Student: The target is a DUF1508 domain-containing protein from Micromonosporaceae.

Target sequence: MTRVLPSPTELQWAFDEANKEAVGVAPGWFRAWPTAGEKWSVVNVRGATQIIVNHSREDDRHPNSWTVRALFGSHAVELRVGPYDTKEEATLVAQAVLSVAYAEIPR

Starting binder: SDFDLRELNEILNEKGIRLFIYLEASDDDGKDIVILKGIEADSLAEALQQAKDFAAEIANDPDLSPKQKKNLLEQLNEIIARLAELVAEEEQ

Here is the predicted structure of the unmutated complex.
């Protein structure tokens, strides 16, 4: 079955969302929410075993929303992108995060 | 299934070999999860191996239900099968 492609406006929005939280000095670095008791977090998404989009739980930092997380082994870190109201929004942004992370830095 | 994964990421980014994998599953409660992976490799064979390694990671993930694992692995196995076809074609 053929999938509906995102519009150019949706793609641009998703890239803008990803770039808001990218740390621009090296590819793959994104701002993340710190764990309890830690200072600000920046993680390298290229080092993540996977990126996860799922719906938050009631007791999470951003309840009733869709978040983007990077998994490092068994440890998941929530990226500062979002949260989003829909799975579709969060998924587009997660795809953009990967695209930004694997792009070469413009020369 | 509508497998093409955007023509296998436009045939591994025109063989510079970069592949973005996107998998989606629901559990019995209707809760959805989307799992994404970026693969960067020097060859199709290495990309295939990384996809197989990713499948093992999913299979062994204690936070995924058996139903989620089955669904995710069915999707990923289609990708692995396509990569294996491309490896075989390259060896011709």
């Amino acid at each position: 079955m053929t999938r509906v492609l995102p519009s150019p406006t949706e793609l641009q929005w998703a890239f803008d969302e990803a770039n808001k939280e990218a740390v621009g000095v090296a590819p793959g670095w994104f701002r993340a929410w710190p764990t309890a008791g830690e200072k600000w977090s920046v993680v390298n998404v290229r080092g993540a075993t996977q990126i996860i989009v799922n719906h938050s739980r009631e007791d999470d930092r951003h309840p009733n929303s869709w978040t983007v997380r990077a998994l490092f082994g068994s440890h998941a870190v929530e990226l500062r992108v979002g949260p989003y109201d829909t799975k579709e929004e969060a998924t587009l942004v997660a795809q953009a995060v990967l695209s930004v992370a694997y792009a070469e830095i413009p020369r | 299934s509508d497998f093409d994964l955007r023509e296998l990421n436009e045939i591994l980014n025109e063989k510079g070999i970069r592949l973005f994998i996107y998998l989606e599953a629901s559990d019995d409660d209707g809760k959805d999860i989307v799992i994404l992976k970026g693969i960067e490799a020097d060859s199709l064979a290495e990309a295939l191996q990384q996809a197989k390694d990713f499948a093992a990671e999913i299979a062994n993930d204690p936070d995924l239900s058996p139903k989620q694992k089955k669904n995710l692995l069915e999707q990923l196995n289609e990708i692995i099968a396509r990569l294996a076809e491309l490896v075989a074609e390259e060896e011709q």

Tutor: Every structure and outcome here is a computed prediction, not a laboratory measurement.

Student: What does E57D, in the binder's first helix, do in the first round?

Tutor: It comes out ahead in the prediction and is carried forward. Glu57 only grazes the target's Thr49 and Gln50, whereas Asp57 rests against Thr49. Elsewhere, binder Asp32 loses contact with target Trp66. Since the charge is unchanged, the shorter side chain may simply fit better.

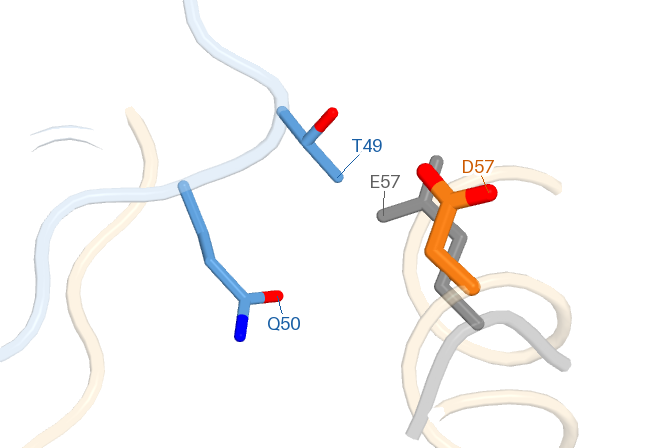
E57D beside target Thr49 and Gln50, with the old side chain gray, the new one orange and target residues blue. Throughout, dashed lines are the polar contacts of just the one model drawn; a bond that most other predictions lack is treated as absent in the text.

Student: What about L36W, in the binder's second strand?

Tutor: The predicted effect is strongly negative. Leu36 makes a backbone hydrogen bond with target Ile51 and nestles among Ile51, Ala94, Gln95 and Leu98. With tryptophan, the binder cannot be placed reliably. The double ring is probably too large for that pocket.

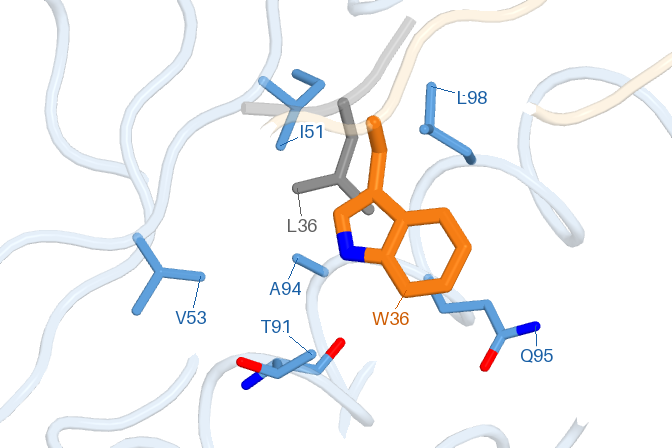
L36W with target Ile51, Ala94, Gln95 and Leu98.

Student: And R18I, in the first strand?

Tutor: It comes out about level with the best design so far and is not kept. Arg18 brushes target Tyr102 and Ala103, and Ile18 brushes only Tyr102. The positive charge seems to contribute little here.

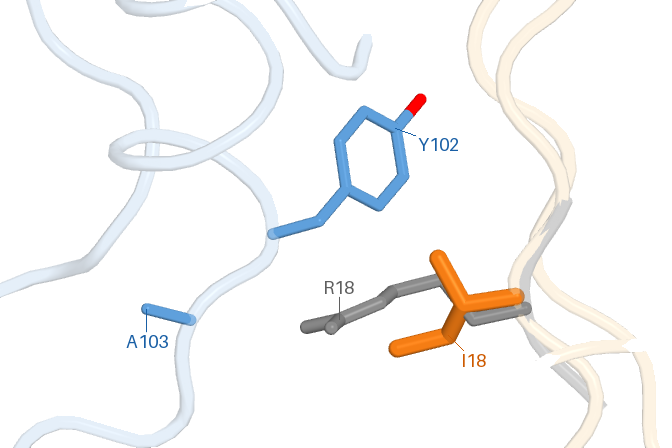
R18I near target Tyr102 and Ala103.

Student: How does K37H fare in the second strand?

Tutor: It falls far behind in the prediction. Both lysine and histidine hydrogen-bond to the backbone of target Thr49, although binder Phe54 loses its contact with target Gln50. The shorter, stiffer histidine may shift the local fit, but the contacts do not fully explain so large a drop.

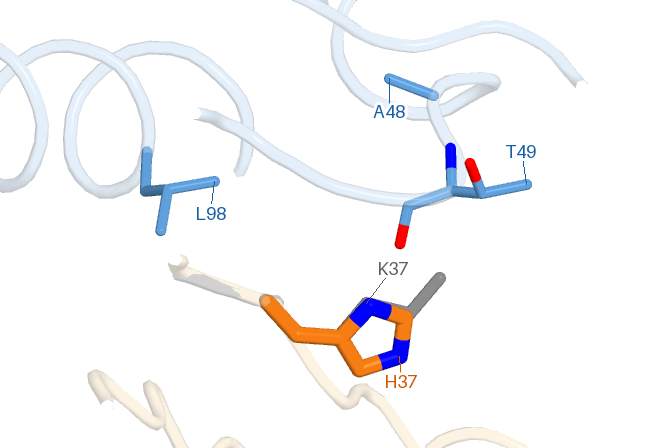
K37H with target Ala48, Thr49 and Leu98.

Student: What happens with D32F, earlier in that strand?

Tutor: The predicted effect is negative. Asp32 forms a salt bridge with target Lys87. Phenylalanine still lies against that lysine but cannot pair with its charge. That loss probably outweighs a hydrogen bond gained between binder Arg18 and the backbone of target Tyr102.

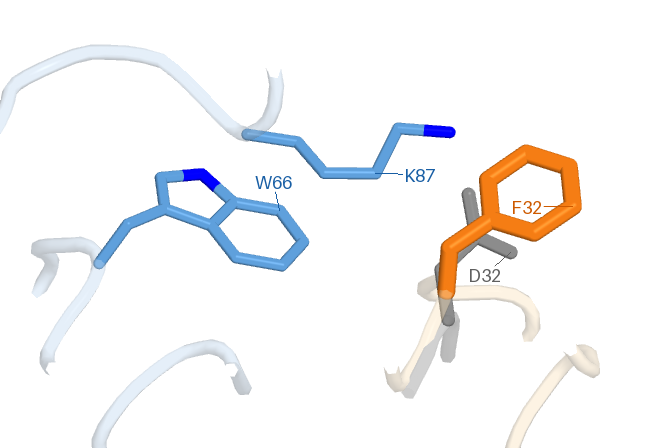
D32F beside target Trp66 and Lys87.

Student: What does Y22F do in the first strand?

Tutor: The prediction hardly moves, so Tyr22 stays. Removing the hydroxyl turns a glancing contact with target Gln95 into closer packing, which by itself brings no clear advantage.

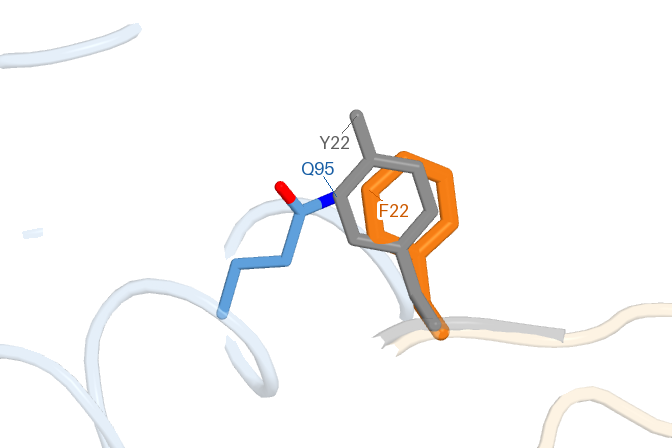
Y22F next to target Gln95.

Student: And F54N, in the first helix?

Tutor: The prediction is roughly a tie, and Phe54 remains. Its ring leans on target Gln50, while asparagine hydrogen-bonds to the same residue. Binder Arg18 also gains a hydrogen bond to the backbone of target Tyr102. Polar contacts may compensate for the lost packing.

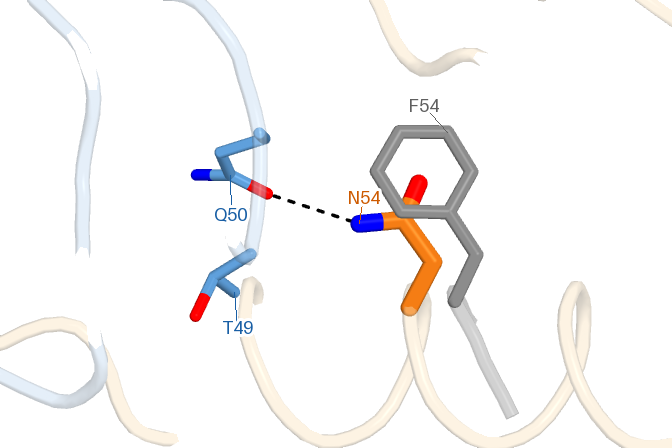
F54N with target Thr49 and Gln50.

Student: R6D reverses a charge in a binder loop. What follows?

Tutor: The predicted effect is neutral, and the mutation is set aside. Arg6 touches target Leu5, whereas Asp6 finds no lasting partner. The bond from binder Arg18 to target Tyr102 appears again. The Leu5 contact looks dispensable, or at least easily offset.

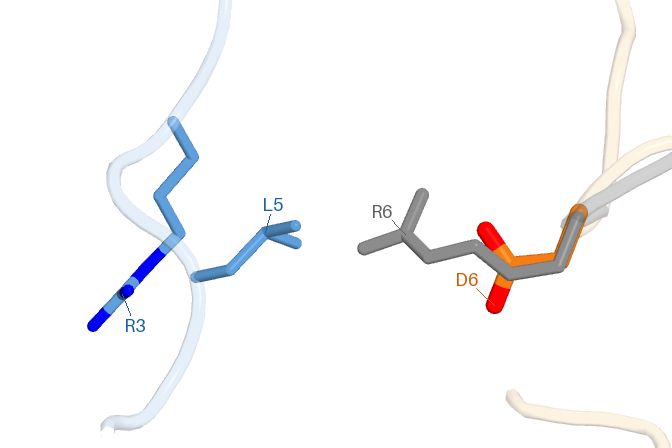
R6D near target Arg3 and Leu5.

Student: How about L36S, in the second strand?

Tutor: It comes out far behind in the prediction, with no dependable arrangement of the complex. Small, polar serine would presumably leave unfilled the space that leucine occupies between target Ile51 and the helix bearing Ala94 and Leu98. Shrinking this side chain is costly, as is enlarging it.

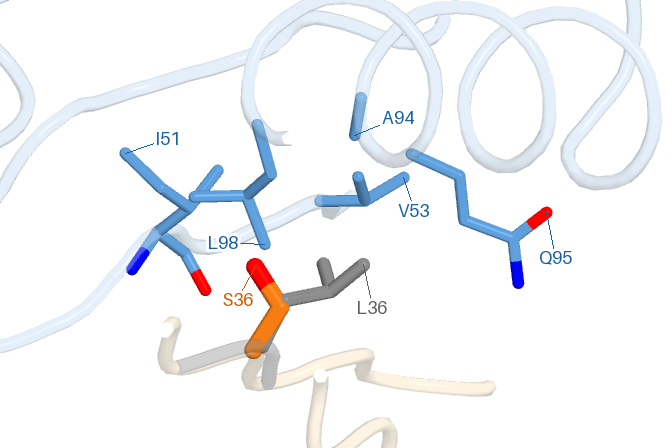
L36S, laid onto the earlier design's pose, with target Ile51, Ala94, Gln95 and Leu98.

Student: What does I33A do in the same strand?

Tutor: It trails the best design so far in the prediction. Ile33 lies against target Ile52, while alanine keeps no steady contact, probably because its methyl group cannot reach. Binder Arg18 gains its bond to target Tyr102, apparently too little to replace that hydrophobic packing.

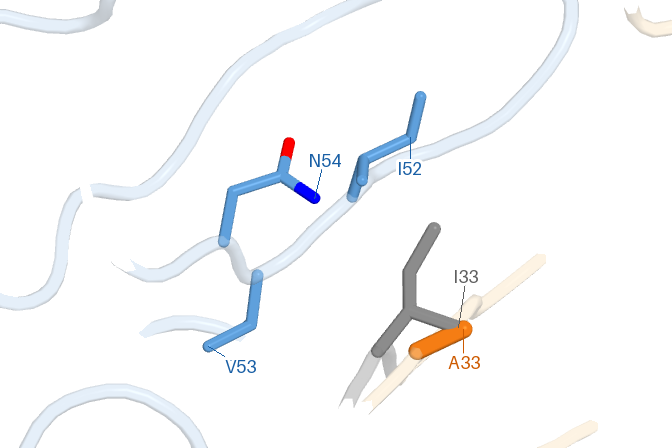
I33A with target Ile52, Val53 and Asn54.

Student: And its neighbor, V34E?

Tutor: The predicted effect is large and negative. Val34 pairs backbone to backbone with target Val53 and sits against Val53 and Lys87. With glutamate, the binder's placement becomes uncertain. A nearby lysine might seem inviting, but burying a charge is expensive, and glutamate favors strands less than valine does. Either could contribute.

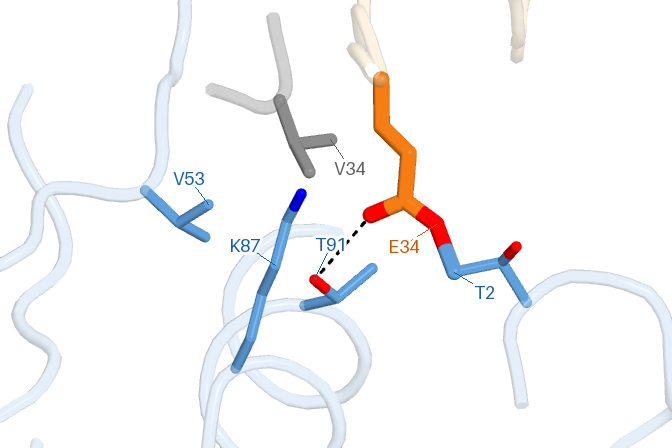
V34E with target Val53, Lys87 and Thr91.

Student: What comes of L36Y?

Tutor: This design lands far behind in the prediction, again without a trustworthy binding position. Tyrosine would bring a broad ring and a hydroxyl into leucine's pocket beside target Ile51. Together with tryptophan and serine, it suggests that the site needs a medium-sized hydrophobic side chain.

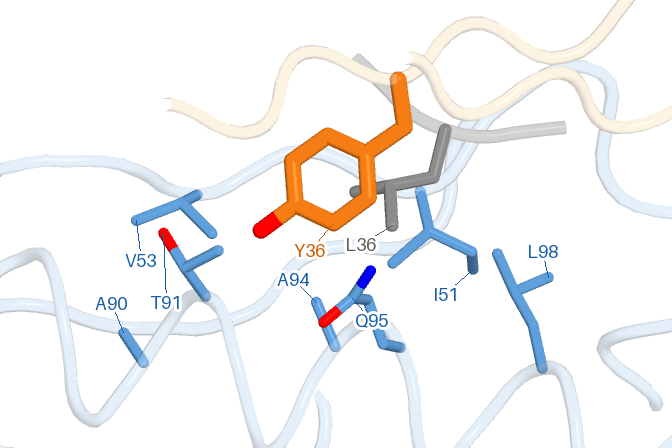
L36Y among target Ile51, Val53, Ala94, Gln95 and Leu98.

Student: What if a round combines D2P, in a binder loop, with R18I and Y22V in the first strand?

Tutor: The predicted effect is positive, and all three join E57D in the best design so far. Neither Asp2 nor Pro2 holds a target contact. Ile18 now settles against target Tyr102, and Val22 against target Gln95, where the old residues only skim them. Isoleucine and valine both suit strands, which may help. Still, R18I alone is neutral and the other two are not isolated, so no single mutation earns the credit.

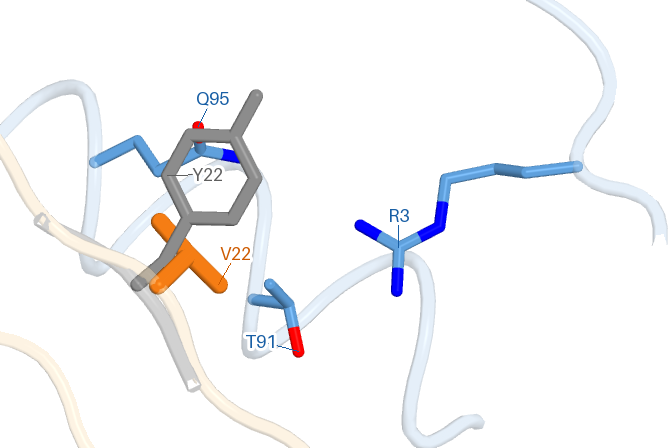
Y22V with target Arg3, Thr91 and Gln95.

Student: What about S26V, further along the first strand?

Tutor: It leaves the prediction essentially unchanged and is not adopted. Neither serine nor valine engages the target, so the added hydrophobic surface seems to have nothing to meet.

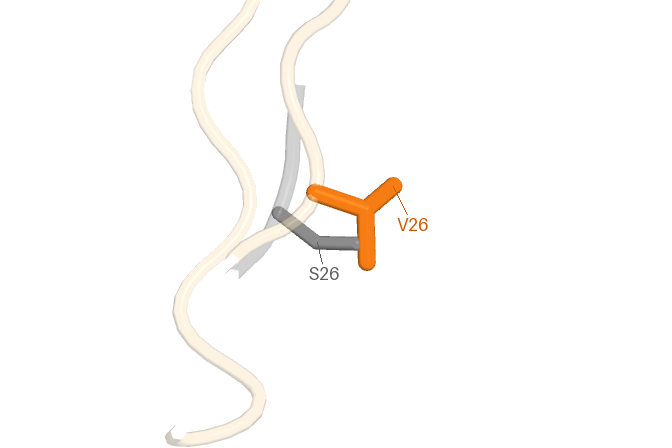
S26V, with no target residue close enough to be drawn.

Student: How does N13R, in a binder loop, turn out?

Tutor: It comes out ahead in the prediction and is kept. Asn13 has no stable target partner, but the longer Arg13 lies against target Glu104 and forms a salt bridge with it. Binder Ile18 gains contact with Glu104 too. These gains apparently outweigh any repulsion from the nearby target Arg107.

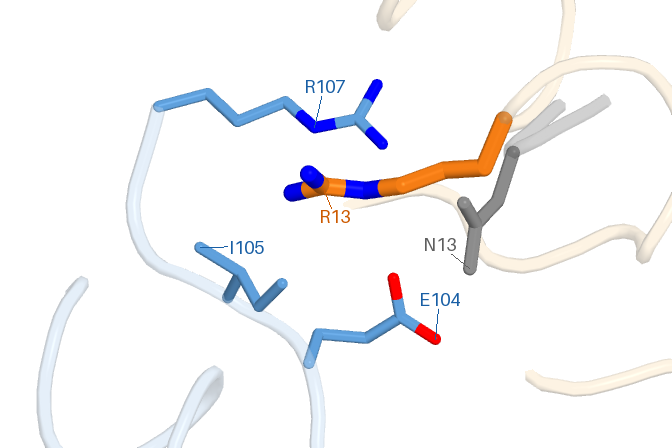
N13R with target Glu104, Ile105 and Arg107.

Student: And the loop mutation R6L together with I33S and K37R in the second strand?

Tutor: Their predicted effect is negative. Leu6 gives up the contact with target Leu5, and Ser33 touches target Asn54 instead of Ile52. Lys37 by now hydrogen-bonds to the backbones of target Ala48 and Thr49, but Arg37 retains only Thr49. Binder Glu24 and Phe54 also lose their packing against target Lys87 and Gln50, respectively. Losing Ile52 echoes I33A, though the blame cannot be divided.

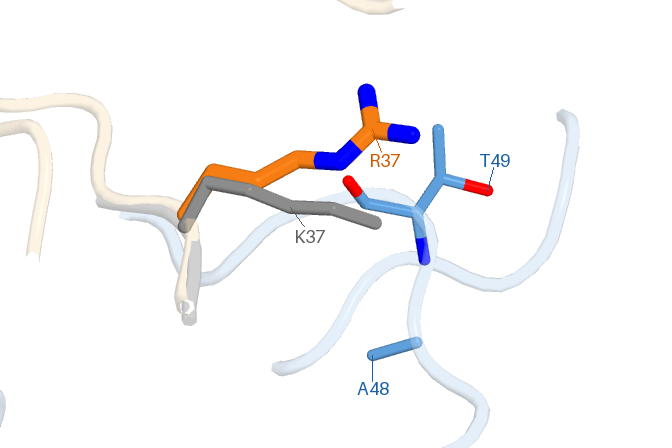
K37R beside target Ala48 and Thr49.

Student: What do K31F, D32E and E40Y do together along the second strand?

Tutor: They put the design far behind in the prediction. Phe31 loses lysine's faint contact with target His55. Glu32 preserves the salt bridge to target Lys87 and adds contact with Trp66. Tyr40 still rests on target Tyr102 but lacks glutamate's salt bridge to target Arg46. That missing charge pair is a plausible cause, but E40Y is not tested alone.

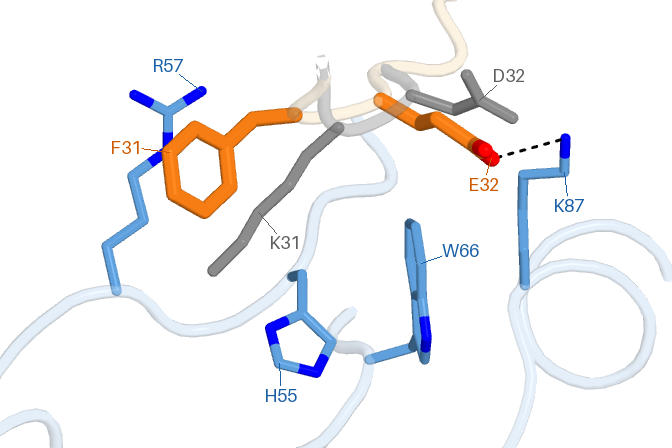
D32E and K31F with target His55, Arg57, Trp66 and Lys87.

Student: How about I33L, L36V and K37I, in that same strand?

Tutor: The predicted effect is sharply negative, and the complex is too uncertain to read new contacts from. Leucine changes the shape facing target Ile52, valine shortens the side chain beside target Ile51, and isoleucine lacks lysine's amine for bonding to target Ala48 and Thr49. Any of these could matter.

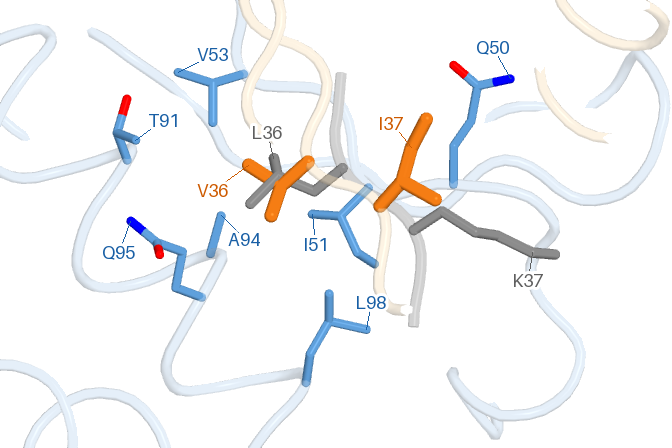
L36V and K37I with target Gln50, Ile51, Ala94, Gln95 and Leu98.

Student: Which design is best overall?

Tutor: The one carrying D2P, N13R, R18I, Y22V and E57D. It comes out far ahead of the start in the prediction, and its interface is modelled with confidence.

Its sequence: SPFDLRELNEILREKGIILFIVLEASDDDGKDIVILKGIEADSLAEALQQAKDFAADIANDPDLSPKQKKNLLEQLNEIIARLAELVAEEEQ

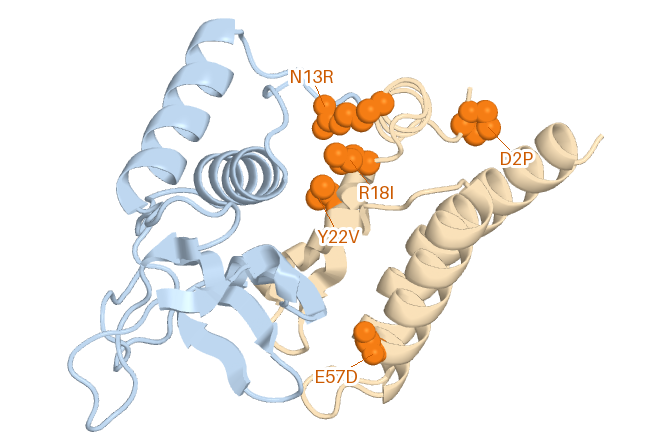
The whole final complex, with the target pale blue, the binder pale orange and side chains that differ from the start as orange spheres.

Student: So what does this target want from a binder?

Tutor: The predictions favor a binder strand that pairs with the target's strand, through the backbones of binder Val34 and Leu36 and target Val53 and Ile51. Its side chains are best hydrophobic and well fitted: leucine at 36, valine at 34, and isoleucine at 33 against target Ile52. On the binder's first strand, Phe20, which is never varied, covers target Leu98, Ser99 and Tyr102, flanked by Ile18 and Val22.

Around that core, the predictions favor complementary charges. Binder Glu24 and Asp32 meet target Lys87, Glu40 meets target Arg46, Arg13 meets target Glu104, and Glu10 meets target Arg107. They also favor binder Lys37 for bonding to the target backbone, and the short Asp57 beside target Thr49.

Binder positions 6, 26 and 54 tolerate the single mutations tried. The changes to avoid, as predicted, are a large ring or a small polar residue at 36, a negative charge at 34, histidine at 37, trimming Ile33, and removing the acid at 32 or, less certainly, at 40.